Researcher: An arginine stands out among the hydrophobic strand residues of this site on PTS glucose transporter subunit IIB, from Mycoplasmatota.

The target sequence is MNFKIKLKIVFLSIITLGFIWIKWSKESKNQGNTIYQSKKSGINVNRLLEYIGKDNIKHISNTSSRLVVEIINPEEIQIENIKKLGKVSGIMLNSKKLSIILNEYTSAVKEELELLRGK

The starting minibinder is SLITMMARKVKRLVKTNIPEAKIEGRKLIKVARKEGNPTVEMVKALTELVATIVKNMPDDDEEMYEIGVQLLEIVAFFVQKLNN

Structure prediction before any mutation:
Amino acid sequence: MNFKIKLKIVFLSIITLGFIWIKWSKESKNQGNTIYQSKKSGINVNRLLEYIGKDNIKHISNTSSRLVVEIINPEEIQIENIKKLGKVSGIMLNSKKLSIILNEYTSAVKEELELLRGK
Amino acid sequence: SLITMMARKVKRLVKTNIPEAKIEGRKLIKVARKEGNPTVEMVKALTELVATIVKNMPDDDEEMYEIGVQLLEIVAFFVQKLNN
Repeated sequence: MNFKIKLKIVFLSIITLGFIWIKWSKESKNQGNTIYQSKKSGINVNRLLEYIGKDNIKHISNTSSRLVVEIINPEEIQIENIKKLGKVSGIMLNSKKLSIILNEYTSAVKEELELLRGK
Repeated sequence: SLITMMARKVKRLVKTNIPEAKIEGRKLIKVARKEGNPTVEMVKALTELVATIVKNMPDDDEEMYEIGVQLLEIVAFFVQKLNN
């Protein structure tokens, strides 16, 4: 199947059925802050910044599960390379925003991205 | 399921009536966020809806973009629960 998506790109990474997500959630119940604080970004955030373009970012925000990057020029976004970083469950891009679904890695990635681009 | 039927309705509306698609899309988001037992059928229907939104939404329609990305976020969450 061949089709091209214009500037509005969707990518879904569907994880096959697995084990024990409920167990993971319950195990963090009383110690969640320590576990959340110790989680790393899980991806190479320097590469992410390169693939977005340091000067292509107006603003970064997030929800609990997605990173939202307000962008200047969507044509500078290297979507195929962002998909290869790992931990990316979905990407949506329009002319103004890049949204990357990172689930539990979202806060760590956002924090590191802000630090790197502020330099 | 209700989510599947609503997703198909929003998918049709995105092609023909963007204002109504937004109204029904927001209703779908509220319903889907309360779903405790997602199914593969729900994931398939929502994924097709997101793809249709991306294909048909106006470039400058931030509201439709936000609906699309919130649905994508729900799909990712449902996939994670199904891998449970």

How do they meet?

Modeller: Every structure and outcome here is computed, and none is measured. That arginine, target R66, forms salt bridges with E66 and E73 on the binder's fourth helix. Binder Y65, V69 and L72 gather around target M92.

Researcher: What does G68E+V69S do in helix 4?

Modeller: It ranks far lower than the start, our template. Binder G68 grazes target M92, and V69 rests against M92 and R66. The candidate has no reliable placement, so I can only infer that polar side chains suit this patch poorly.

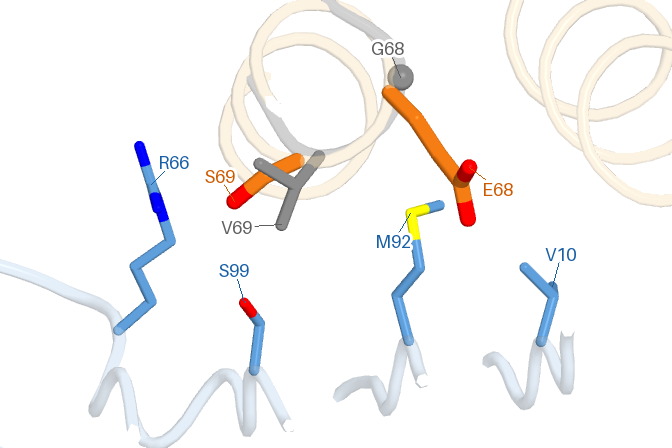
G68E+V69S near target R66 and M92, with old side chains gray, new ones orange and target residues blue. Only one of the repeated predictions is pictured each time, with dashes for its possible hydrogen bonds; the description keeps to bonds found in a majority of the models.

Researcher: And I3V+A51S+D60S+Q80R?

Modeller: This ranks higher and becomes the template. In helix 4, Q80 only brushes target N103 and E104, whereas the longer R80 lies against S28 and Q31. The binder shifts, bringing its V50 and V54 onto target I20. The other substitutions make little or no contact, but none is isolated for credit.

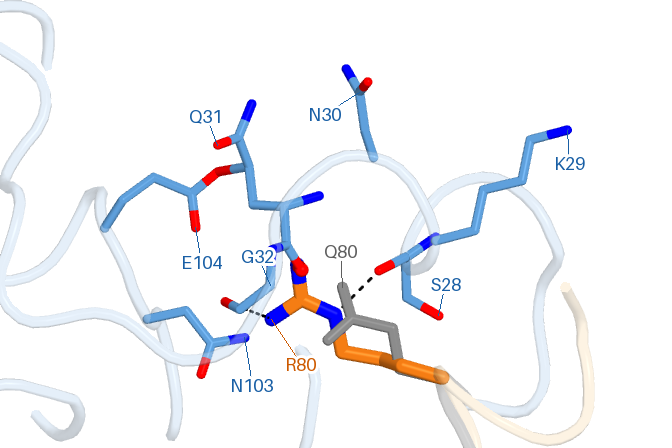
Q80R with target S28, Q31, N103 and E104.

Researcher: What about T4V+S51A+F77H+R80Q?

Modeller: That candidate ranks far lower, with no dependable pose. It removes the arginine that meets target S28 and Q31, which may matter. Binder T4 and F77 have no lasting contact to lose, and S51 only skims target I20.

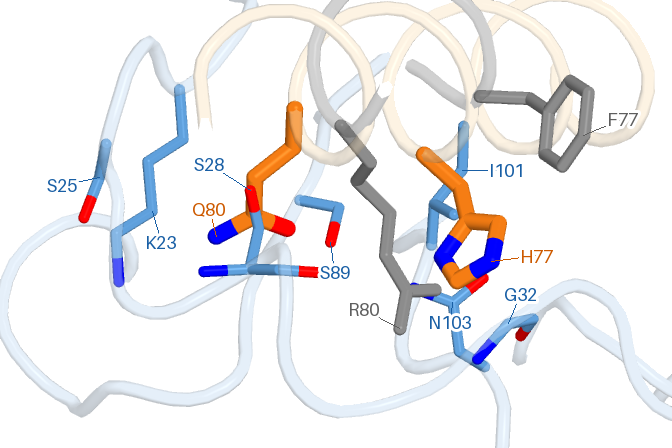
F77H+R80Q near target S28, S89 and N103.

Researcher: How does S60P+E66D+E73I+F77L fare?

Modeller: It ranks far lower and cannot be placed reliably. Both helix 4 partners of target R66 change: aspartate shortens one, and isoleucine removes the other's charge. Disrupted salt bridges are a plausible cause.

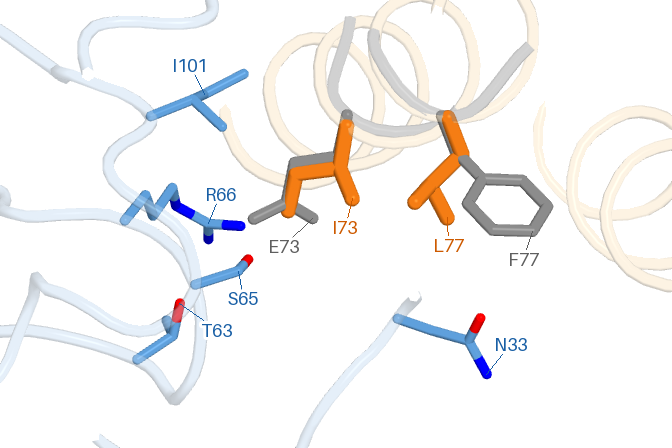
E73I+F77L beside target T63, S65 and R66.

Researcher: Consider T47F+N84Q.

Modeller: The pair ranks lower. In helix 3, T47 grazes target I20, while F47 leans on L12. Binder V50 and V54 leave target I20, suggesting that the ring displaces useful packing. The binder's terminal residue merely trades one glancing contact for another.

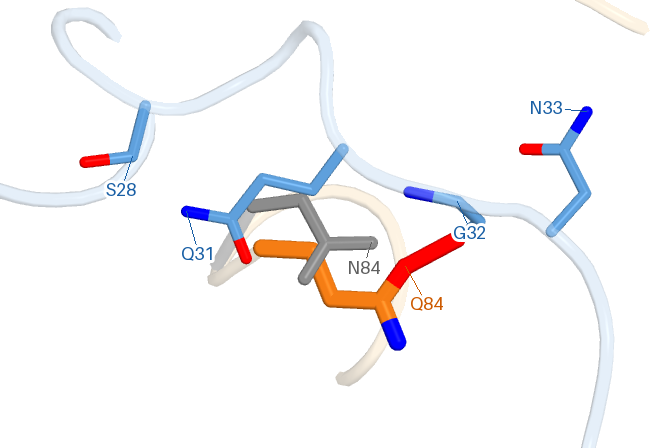
N84Q near target S28, Q31 and N33.

Researcher: What happens with K55R+V69L+L72M+A76S?

Modeller: It ranks lower, and its pose is uncertain. In the template, K55 meets target I15, V69 meets R66 and M92, and L72 meets I22, M92 and I101. Leucine and methionine keep that helix 4 patch hydrophobic, so shape may matter too.

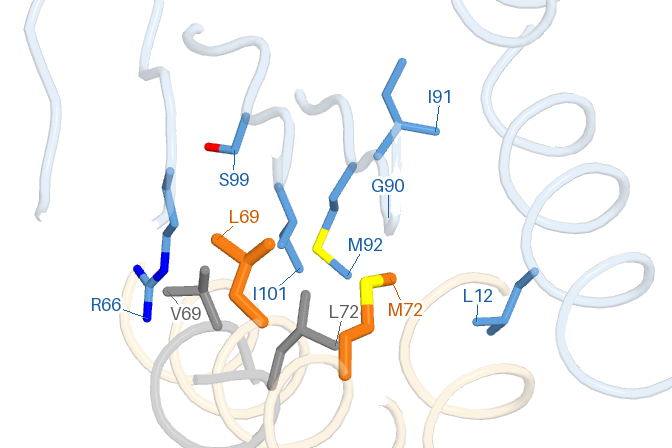
V69L+L72M with target R66, M92 and I101.

Researcher: And P58K+V75R?

Modeller: This ranks far higher and is the new template. Loop position 58 makes no steady contact either way. In helix 4, V75 rests on target I22, but R75 only brushes S89. The binder moves, and its E62 gains a hydrogen bond to target N94 and a salt bridge with K97. That repositioning may explain what the substituted residues' own contacts do not.

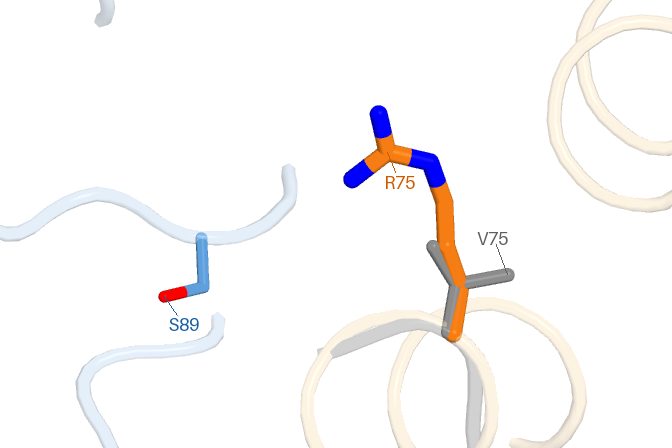
V75R beside target S89.

Researcher: How about E48R+E62D?

Modeller: Together they rank lower. Binder position 48, in helix 3, stays out of contact. The shorter D62 pairs with target K96 in place of N94 and K97, while binder L72 leaves target G90 and I91 and picks up I101. Either substitution could be responsible.

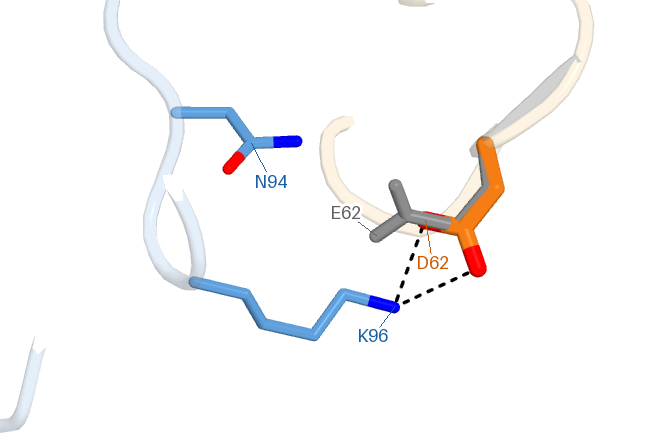
E62D with target N94 and K96.

Researcher: What of V54I+E66L+L72M+E73L?

Modeller: The candidate ranks far lower, without a trustworthy pose. Leucines can reproduce neither the glutamates' salt bridges to target R66 nor E73's hydrogen bond to target S65, a likely cost.

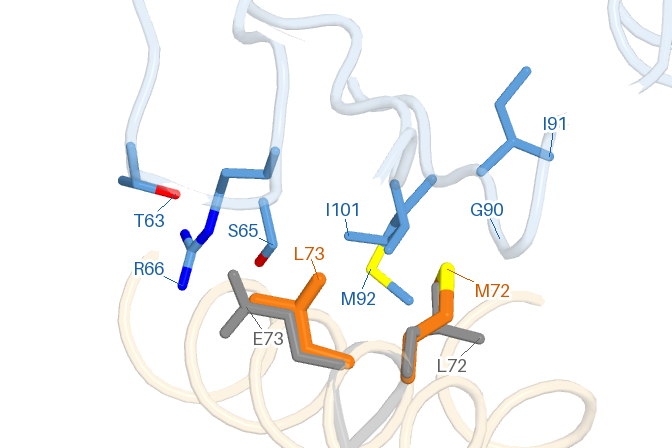
L72M+E73L near target S65, R66 and M92.

Researcher: Take E62D+V69A+R75I+N84S.

Modeller: It ranks higher and takes over as the template. Where R75 skims target S89, hydrophobic I75 settles on I22. The smaller A69 keeps target R66 but releases M92 and S99, D62 again pairs with target K96, and S84 makes no steady contact. Helix 3 now sets V43 on target W24 and V50 on target I20. Broader hydrophobic packing may be the gain; E62D, having appeared in both directions, earns no credit alone.

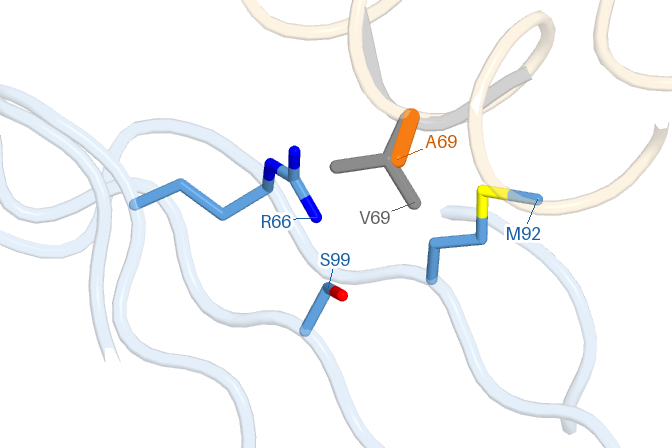
V69A with target R66, M92 and S99.

Researcher: What follows from L72A+F77G+V79K+R80A, all in helix 4?

Modeller: That set ranks far lower. Binder L72 nestles among target I20, I22, I91, M92 and I101, whereas alanine scarcely reaches I14 and I101. R80's salt bridge to target E104 disappears, although K79 and A80 both touch target W24. Lost packing and charge pairing probably contribute, and glycine may loosen the helix.

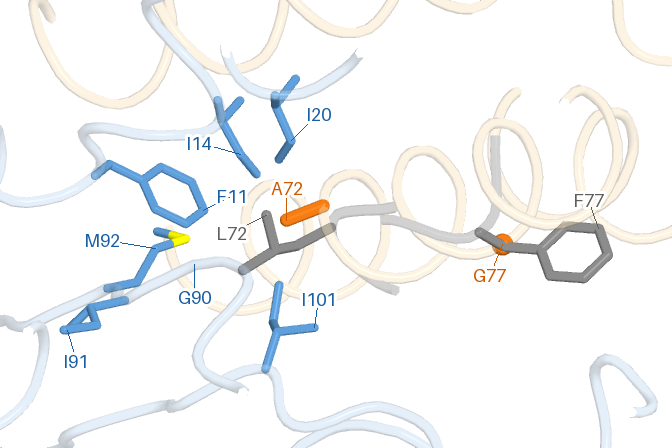
L72A+F77G near target I14, I20, M92 and I101.

Researcher: And S51I+G68W+I75F+N83Y?

Modeller: It ranks far lower, with no convincing placement. In the template, I75 touches target I22 and N83 touches target K26, while S51 and G68 sit at the edge of contact. Every replacement is larger, so crowding is possible.

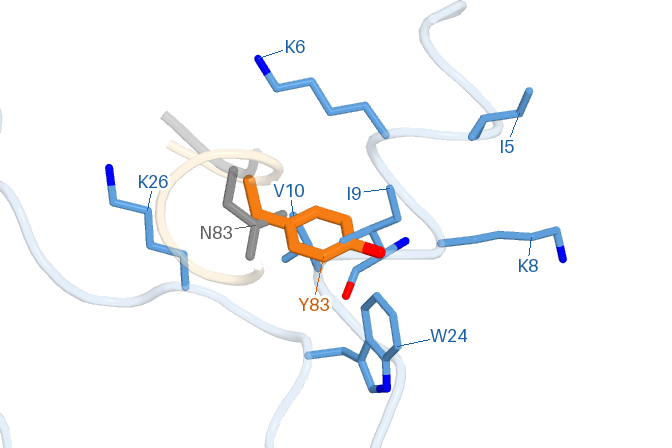
N83Y near target W24 and K26.

Researcher: Where does T47S+E66S+L72K+I75V land?

Modeller: This one ranks far lower, and its position is unresolved. Binder T47, L72 and I75 all meet target I22. Trimming two and charging the other could spoil that cluster, while S66 cannot form a salt bridge with target R66.

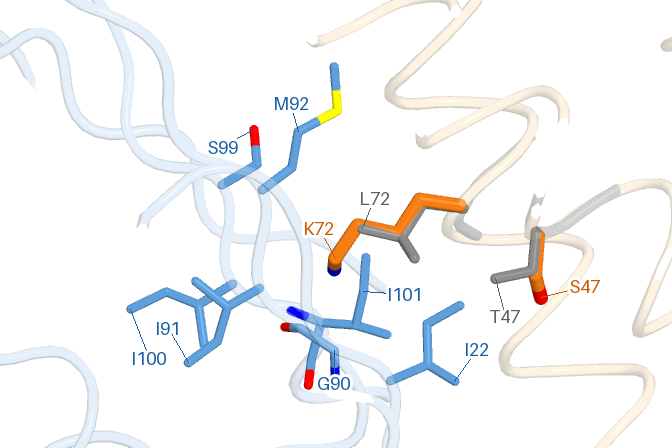
T47S+L72K with target I22, I91, M92 and I101.

Researcher: What about D62Q+E73D?

Modeller: The pair ranks far lower and lacks a credible pose. Glutamine removes the charge facing target K96. Aspartate keeps E73's charge but may be too short to reach target T63 and R66. The effects cannot be separated.

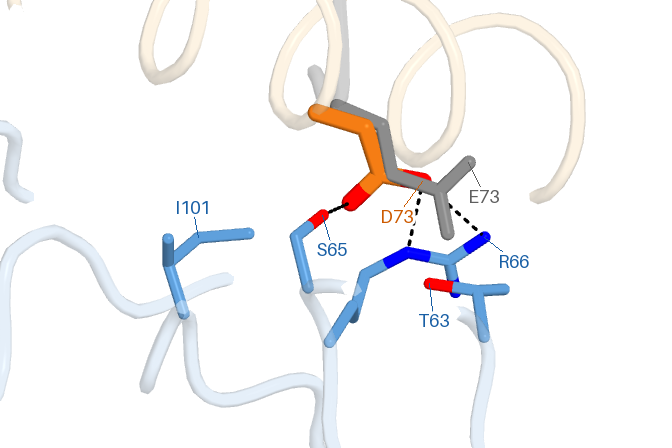
E73D beside target T63, S65 and R66.

Researcher: And D59E+L72A+E73D+F77Y?

Modeller: It ranks far lower, again with uncertain placement. It lengthens the loop residue that hydrogen-bonds to target S95, removes the central leucine and shortens a partner of target R66. Those last two substitutions recur from other low-ranking candidates, making them suspects.

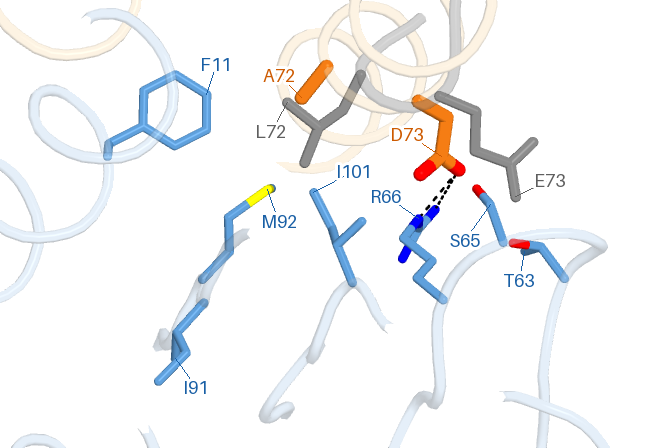
L72A+E73D with target R66, I91, M92 and I101.

Researcher: How does D62L+G68P+A69P+R80S compare?

Modeller: The candidate ranks far lower, and no pose is dependable. It removes the charges that pair with target K96 and E104, and adjacent prolines probably break helix 4.

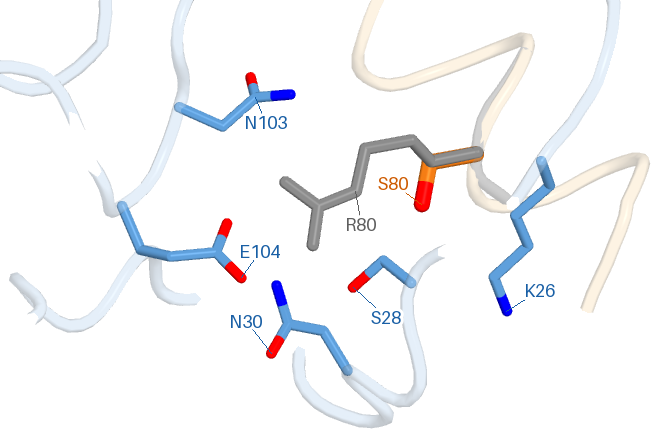
R80S near target N30, N103 and E104.

Researcher: Which design is best overall?

Modeller: The one carrying I3V+A51S+P58K+D60S+E62D+V69A+V75I+Q80R+N84S, which ranks far higher than the start and has a confidently predicted interface.

Its sequence is SLVTMMARKVKRLVKTNIPEAKIEGRKLIKVARKEGNPTVEMVKALTELVSTIVKNMKDSDDEMYEIGAQLLEIIAFFVRKLNS

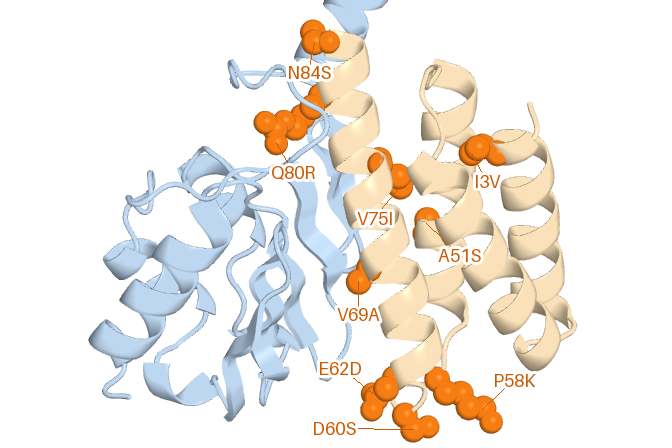
The final complex, with the target pale blue, the binder pale orange and side chains that differ from the start as orange spheres.

Researcher: So what does this target want from a binder?

Modeller: The predictions favor a hydrophobic centre with charged edges. Binder L72 fills the patch around target I20, I22, I91, M92 and I101, while Y65 lies on target M92 and hydrogen-bonds to S99. Modest side chains extend the packing: binder V50 on target I20, T47 and I75 on I22, and V43 and V79 on W24. Position 75 also tolerates arginine, in a different pose.

At the edges, they favor glutamates at binder 66 and 73 for target R66, an acid at 62 for target K96 or K97, and arginine at 80 for target E104. They disfavor candidates that replace L72, shorten or neutralize those glutamates, enlarge G68 or put proline in helix 4, though each of these lessons comes from substitutions made in combination.